Q: A single tyrosine stands out among the many leucines of this mostly helical site on a Pseudomonas short-chain dehydrogenase.

The target sequence is: MPDMIPLTTLSQPHEDVLYVNLQAPVDHLMGTAERRLESLSVLLRLLEDSADEMPMPLGVARLSASLAPLLEEARQLYELAERKARQVQAGA

The starting minibinder, 72 residues long, is: SLEELLEKYLKIPAKSPSEFAEQLRKLRSALKSERKKHRNKIKELLAEALENRDEYPEEAAEVEAEMAAEAN

A model of the two together, with the target as the first chain:
Amino acid sequence: MPDMIPLTTLSQPHEDVLYVNLQAPVDHLMGTAERRLESLSVLLRLLEDSADEMPMPLGVARLSASLAPLLEEARQLYELAERKARQVQAGA
Amino acid sequence: SLEELLEKYLKIPAKSPSEFAEQLRKLRSALKSERKKHRNKIKELLAEALENRDEYPEEAAEVEAEMAAEAN
């Protein structure tokens, strides 16, 4: 498994700036993914609490596009954490 | 699955602020469920690695260190 993997292209237009460090322990990868989901949850709660004050839902597609990088980063981090955990299991 | 959540809950434009808030609440609930599923899967994989520690002591020590770091 390579030591560094580029972060998802949803979070950067080019693959040469942000990387996931696979030398990090599994719990660091998992915790980083969970932080993304926690941030999403906080943002969604704030939007839910402010729904009556929001500009009309014309921006639903824009909202989805703005949240997608956080979600895809979490998905990528969970996938890599799971992949690393499988290698430890199998690396015998 | 995480990649399907935005399409499932935010694909259809809300017709009212009340419907929008409900879509957001359902998405938050789904995120919590997905977080638990991934955490449990990873814990299951690490636990299985520890069960093999007698045959693979170096790999087991690595798993123990990662689980200890998680506890911190």

How do they fit together?

A: The binder's first helix lays Leu2 against that tyrosine, target Tyr78, and Leu6 against nearby leucines. Its long second helix runs across target Leu47, Leu44 and Leu40 toward Ala85 and Val88, with binder Arg28 and Arg39 forming salt bridges to target Glu48 and Glu34. Every structure and outcome here is computed, with no measurement behind it. Each step mutates the incumbent, the best binder so far, and is judged against it.

Q: What does Arg39Tyr + Glu66Leu do?

A: It is predicted to be deleterious and is dropped. In helix 2, Tyr39 loses the arginine's salt bridge to target Glu34 and only grazes Met30. In helix 3, Leu66 gains contact with target Asp27 and Met30, which may be too little compensation.

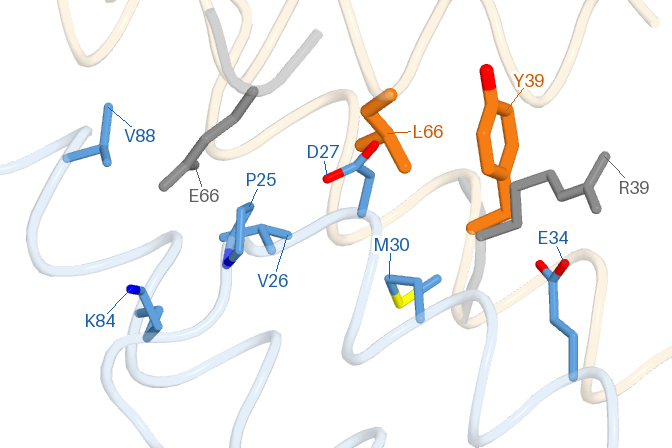
Arg39Tyr + Glu66Leu near target Asp27, Met30 and Glu34, with old side chains gray, new ones orange and target residues blue. These views use one predicted model apiece and draw its polar contacts as dashes; a bond that most other predictions lack is treated as absent in the text.

Q: And Arg25Asn + Val63Met?

A: The pair comes out behind in the prediction. Binder position 25 still touches target Glu48, while position 63 makes no lasting contact either way. Removing a positive charge beside that glutamate is a possible cause.

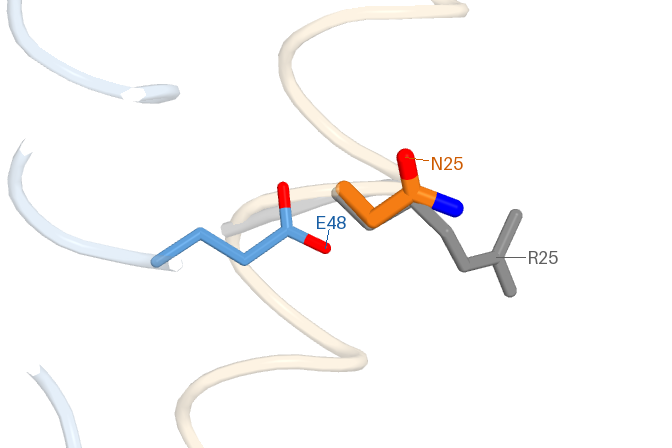
Arg25Asn beside target Glu48.

Q: How does Ala14Pro + Ile42Lys fare?

A: It is predicted to be neutral, so the starting design stays. Loop position 14 remains marginal, and Lys42 keeps the isoleucine's contact with target Met30 but loses Glu82. The pose shifts: binder Leu2 loses packing as Glu3 gains a salt bridge to target Arg75, perhaps an even trade.

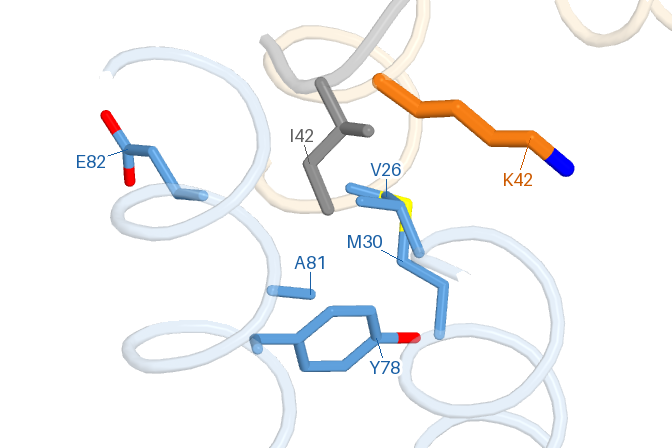
Ile42Lys among target Met30, Tyr78 and Glu82.

Q: What about Leu27Phe + Leu31Ile, in the middle of helix 2?

A: This step is predicted to stabilize the complex and becomes the incumbent. Phe27 keeps target Leu44 and reaches Leu71, while Ile31 keeps target Leu40 and adds Leu37. Fuller hydrophobic packing plausibly outweighs the lost salt bridge from binder Arg35 to target Glu34, though neither mutation can be credited alone.

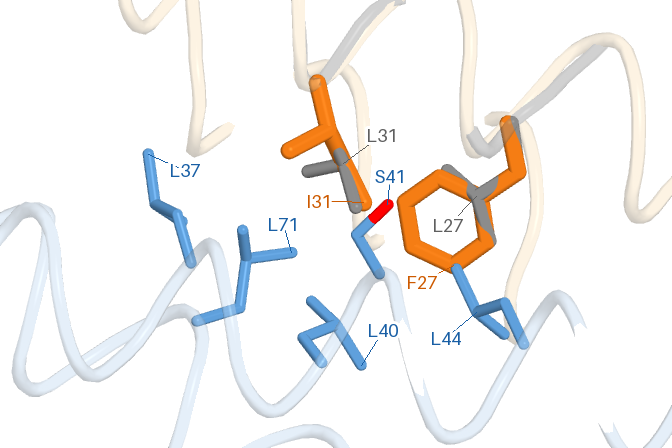
Leu27Phe + Leu31Ile against target Leu37, Leu40, Leu44 and Leu71.

Q: On that background, what does Leu45Phe + Glu66Ile do?

A: The prediction is essentially unchanged, and neither is kept. Phe45 adds target Gln89 to the leucine's contacts. Glu66 in the incumbent hydrogen-bonds to the backbone of target Val26 and Asp27, whereas Ile66 rests against Asp27 and Met30. Binder Glu48 also loses its hydrogen bond to target Gln89, so gains and losses may cancel.

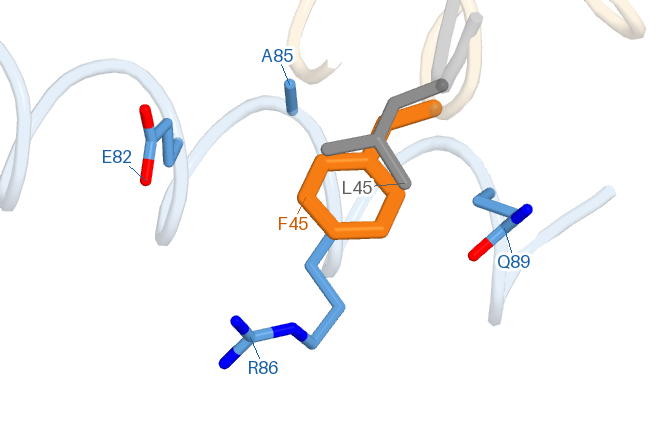
Leu45Phe beside target Glu82, Ala85, Arg86 and Gln89.

Q: And Arg28Gln + Leu46Pro?

A: That is a predicted loss. Gln28 replaces the salt bridge to target Glu48 with a hydrogen bond and lets go of Ser41. Position 46 moves from target Ala85 to Gln89, and proline, lacking a backbone amide hydrogen, may distort helix 2. Either mutation could be responsible.

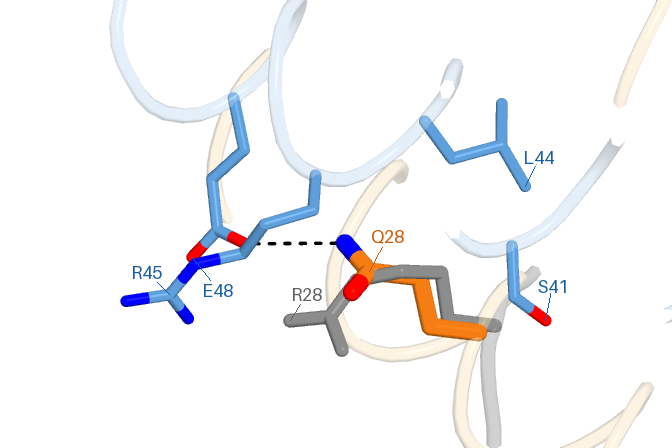
Arg28Gln with target Ser41, Leu44, Arg45 and Glu48.

Q: What happens with Phe20Tyr + Ala49Ile?

A: It is predicted to destabilize the complex. The ring at 20 keeps target Ala51 but trades Leu58 for Met56, and Ile49 holds target Val88 while losing Gln89. The added hydroxyl may be poorly suited to the ring's nonpolar surroundings.

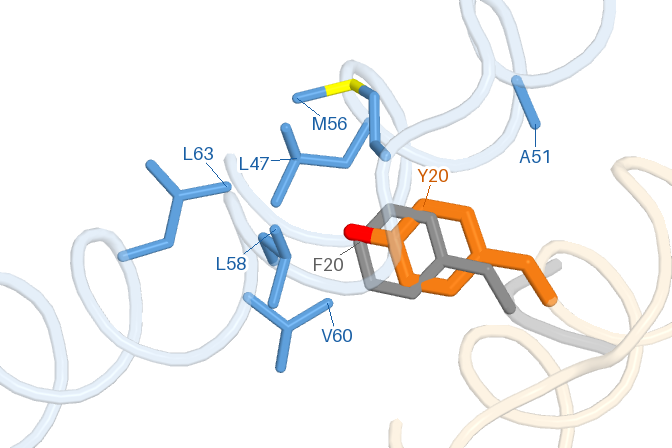
Phe20Tyr among target Ala51, Met56 and Leu58.

Q: How about Lys41Tyr + Glu70Ala?

A: It comes out level in the prediction and is set aside. Tyr41 removes a positive charge near target Arg86 and leans on Glu82. Ala70 removes a negative charge near target Asp27 but gives up Met30. Easing these repulsions apparently brings no net benefit.

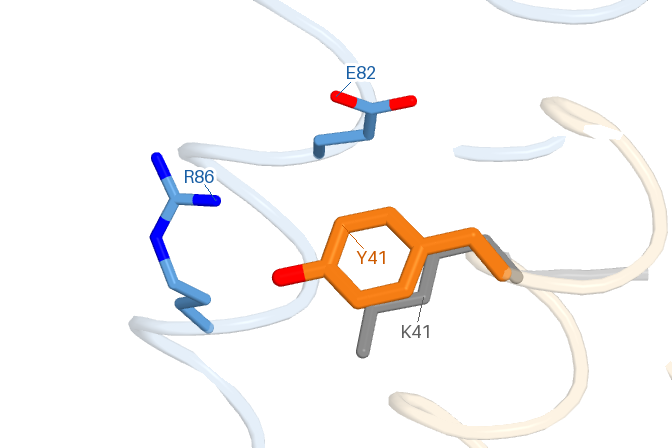
Lys41Tyr near target Glu82 and Arg86.

Q: And Phe20Tyr + Ala21Pro?

A: This is predicted to be deleterious. Tyr20 shifts from target Ala51 and Leu58 to Met56 and Val60, while position 21 hardly reaches the target in either form. Both steps containing Tyr20 fall behind, which casts suspicion on it without isolating it.

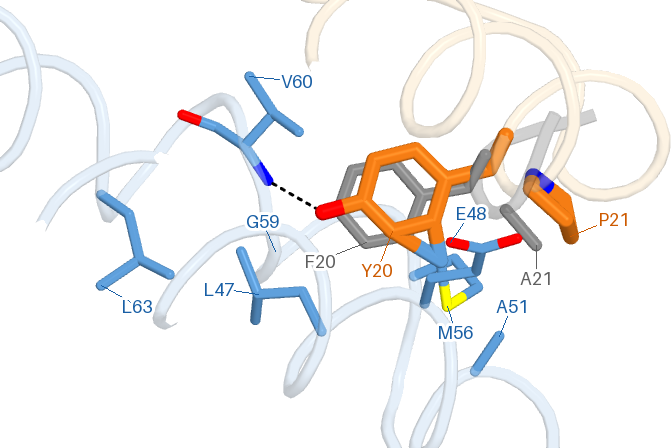
Phe20Tyr + Ala21Pro near target Glu48, Ala51, Met56 and Val60.

Q: What does Glu3Gly + Glu48Gln do?

A: The predicted effect is neutral, leaving the incumbent in place. Gly3 largely gives up target Arg75. Binder Gln48 hydrogen-bonds to target Gln89 just as the glutamate does, suggesting that this contact needs no charge.

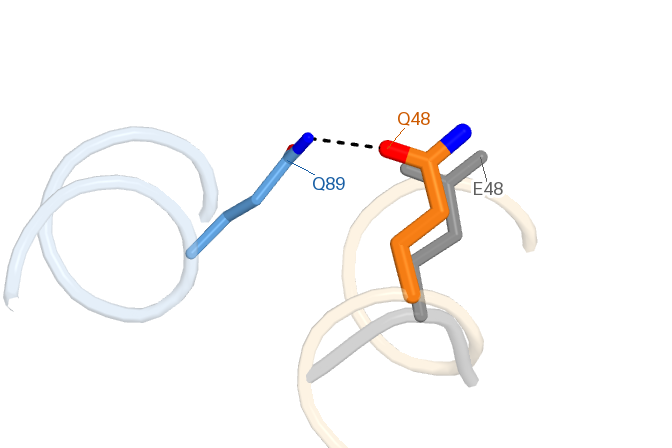
Binder Glu48Gln beside target Gln89.

Q: And Glu66Asp + Ala69Glu, in helix 3?

A: Neither gain nor loss is predicted. The shorter Asp66 still touches target Asp27 but loses the backbone hydrogen bonds, and Glu69 brings a like charge near that same aspartate. Those hydrogen bonds seem to matter little.

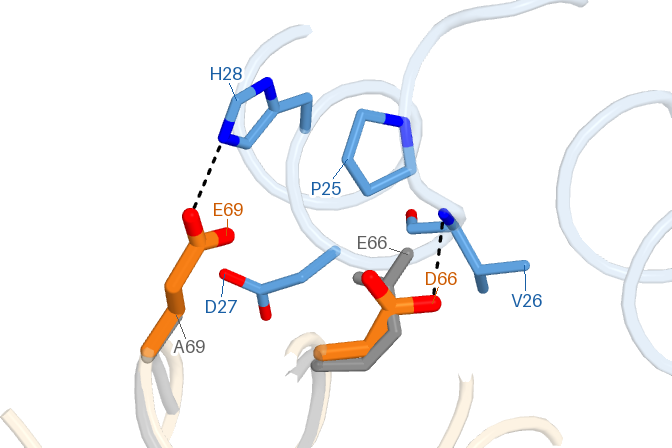
Glu66Asp + Ala69Glu near target Val26 and Asp27.

Q: How does Pro17Val + Glu70Pro fare?

A: It falls behind in the prediction. Early in helix 2, Val17 exchanges target Met56 for Ala51 and Asp52, while Pro70 loses target Met30. Proline generally suits the start of a helix better than later turns, so both mutations may carry a backbone cost.

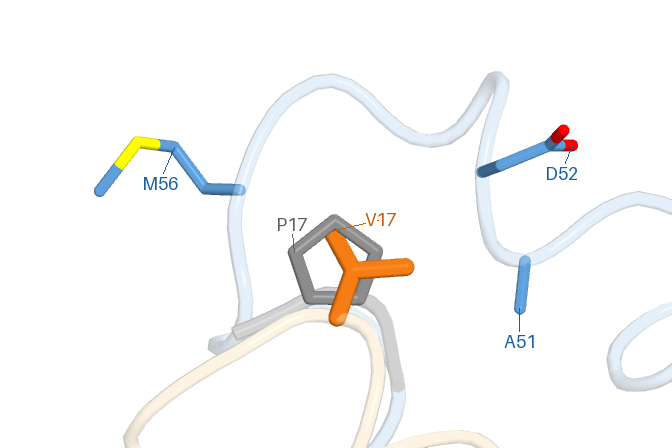
Pro17Val with target Ala51, Asp52 and Met56.

Q: What about Glu59Asp + Glu66Arg?

A: It is predicted to be neutral and is not kept. Asp59 loses a faint touch on target Val88 and Gly91. Arg66 might be expected to pair with target Asp27, yet it drops the glutamate's contacts and settles on nothing.

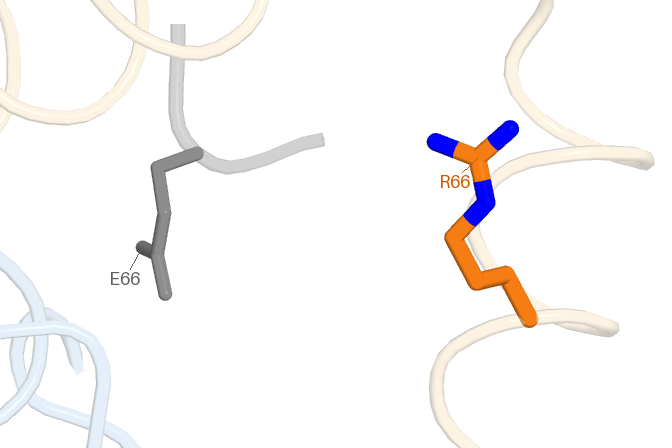
Glu66Arg, with the old binder laid onto the new pose and no target residue near enough to draw.

Q: And Ile12Pro + Glu62Ser?

A: This pair is predicted to be beneficial and joins Phe27 and Ile31 in the incumbent. The old residues only brush target Val60 and Val88, respectively, and the new ones make no steady contact, so their contacts do not explain the result. Elsewhere, binder Leu10 moves to target Leu63 and binder Phe27 gains target Leu40. Pro12 might stiffen the loop after helix 1.

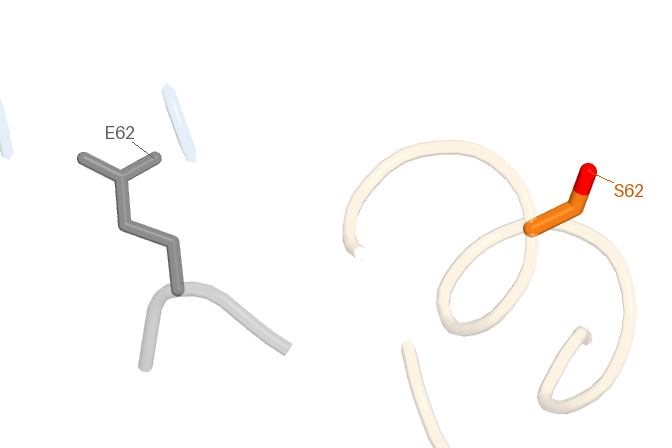
Glu62Ser, with the old binder laid onto the new pose and no target residue within drawing range.

Q: What does Lys15Arg + Phe20Ile do?

A: It gives a large predicted loss. Phe20, now resting on target Pro55, becomes an isoleucine that scarcely reaches Met54, and loop position 15 loses its slight touch on that methionine. Binder Leu2 and Leu5 also lose packing. The missing ring is a plausible cause, though not an isolated one.

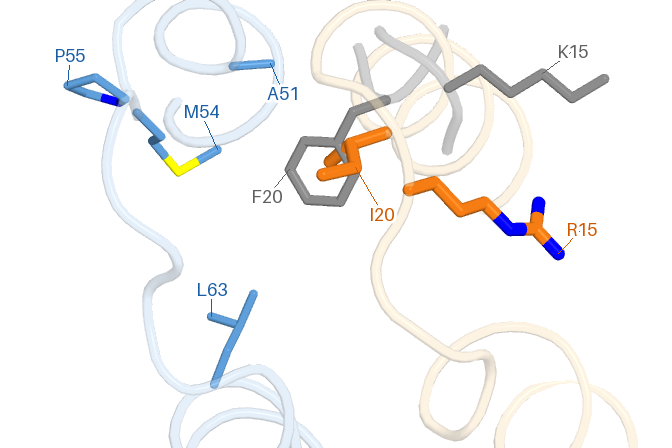
Lys15Arg + Phe20Ile near target Ala51, Met54, Pro55 and Leu63.

Q: And Leu24Lys + Phe27His?

A: It is predicted to be strongly deleterious. In the incumbent, Leu24 covers target Leu47 and Glu48, and Phe27 covers target Leu40 and Leu44. The mutant cannot be placed reliably, so its contacts are unknown. Burying charged or polar groups against these leucines is probably costly.

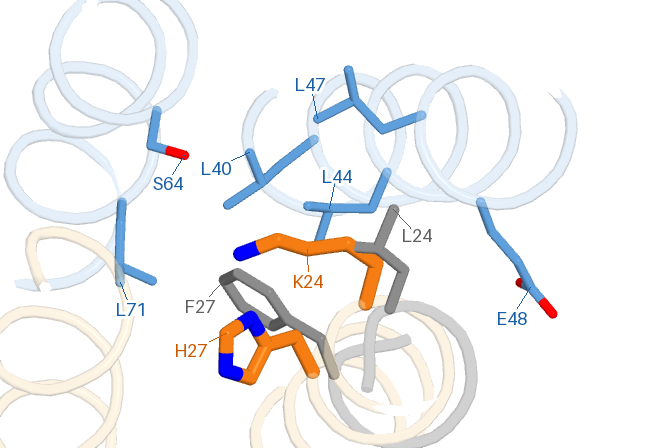
Leu24Lys + Phe27His with target Leu40, Leu44, Leu47 and Glu48.

Q: How about Lys11Arg + Arg39Thr?

A: The prediction is a tie, so the incumbent stands. Arg11 settles against target Ser64, which the lysine only skims. Thr39 keeps target Met30 and swaps the Glu34 salt bridge for a hydrogen bond. Unlike Tyr39, it retains both partners, which may be why it is tolerated.

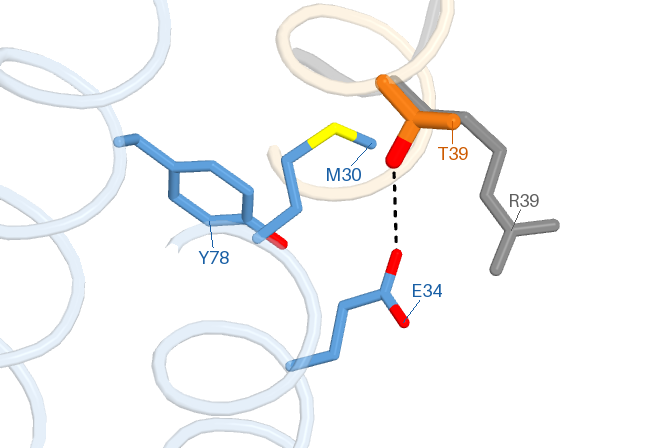
Arg39Thr with target Met30, Glu34 and Tyr78.

Q: What happens with Lys11Asp + Ala49Glu?

A: It comes out far behind in the prediction. Asp11 remains at the fringe near target Ser64, and Glu49 touches target Val88 as alanine does, although binder Phe27 loses target Leu40. These changes hardly explain so large a drop. Added negative charge against an acidic target may contribute.

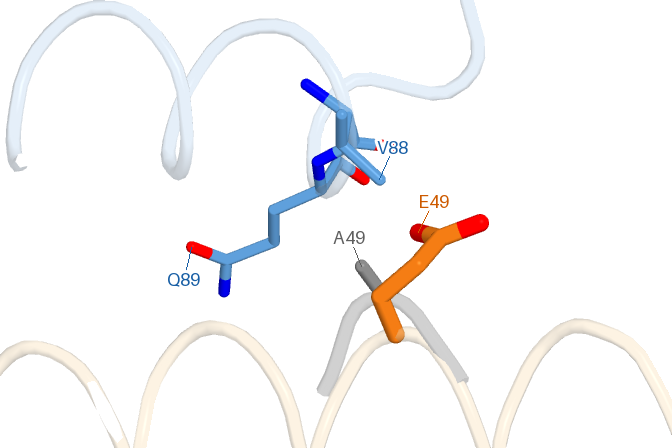
Ala49Glu beside target Val88 and Gln89.

Q: And Glu48Val + Glu66Ile?

A: This is a predicted gain and is carried forward. Binder Val48 trades the hydrogen bond to target Gln89 for nonpolar contact with Val88 and Ala92. Ile66 meets target Asp27 and Met30, where this incumbent's glutamate has no stable contact. Binder Leu46 and Tyr56 also close on target Val88. Since Glu66Ile is neutral alongside Leu45Phe, the benefit may depend on Val48 or on the changed background.

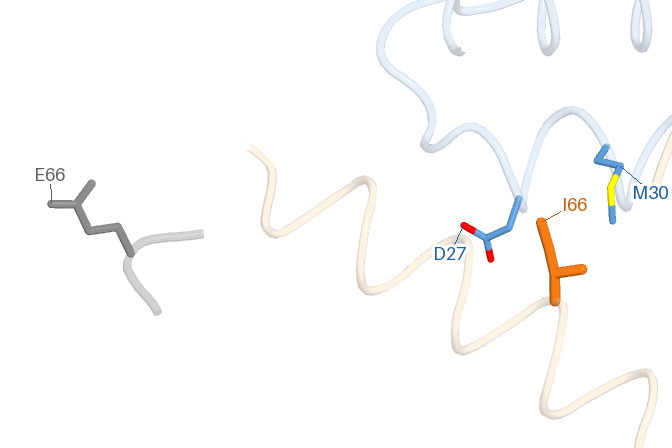
Glu66Ile against target Asp27 and Met30, with the old binder laid onto the new pose.

Q: Which design is best overall?

A: The one carrying Ile12Pro + Leu27Phe + Leu31Ile + Glu48Val + Glu62Ser + Glu66Ile, which is predicted to be far ahead of the start and has a confidently modelled interface.

Its sequence is: SLEELLEKYLKPPAKSPSEFAEQLRKFRSAIKSERKKHRNKIKELLAVALENRDEYPEEAASVEAIMAAEAN

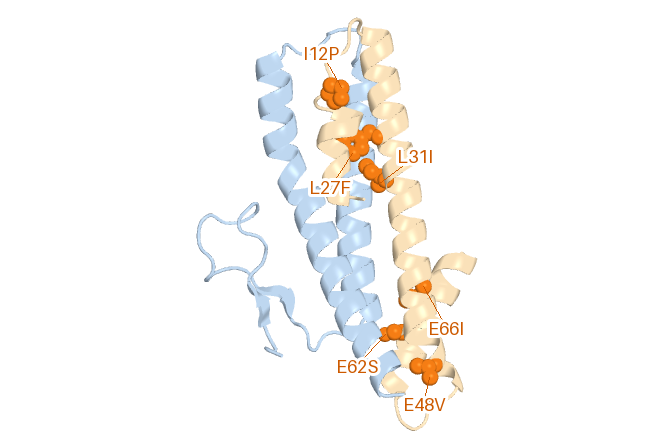
The final complex, with the target pale blue, the binder pale orange and side chains that differ from the start as orange spheres.

Q: What does this target want from a binder?

A: The predictions favor a hydrophobic center, with binder Leu24, Phe27 and Ile31 along target Leu47, Leu44, Leu40 and Leu37, flanked by Phe20 near target Pro55 and Leu2 on target Tyr78. They also favor nonpolar side chains at binder 46 and 48 around target Val88, and accommodate isoleucine at 66 against target Met30. Polar partners suit the acidic edges: binder Arg25 and Arg28 for target Glu48, and arginine or threonine at 39 for target Glu34. Binder Pro12 and Ser62 are favored as a pair, and in the final model the serine hydrogen-bonds to target Asp27.

Because the mutations come in pairs, advice on any single position is an inference. With that caution, the predictions disfavor polar residues at binder 24 and 27, replacing Phe20 with tyrosine or isoleucine, removing the arginines beside target Glu48, adding prolines within helices, and placing acids at binder 11 and 49 together.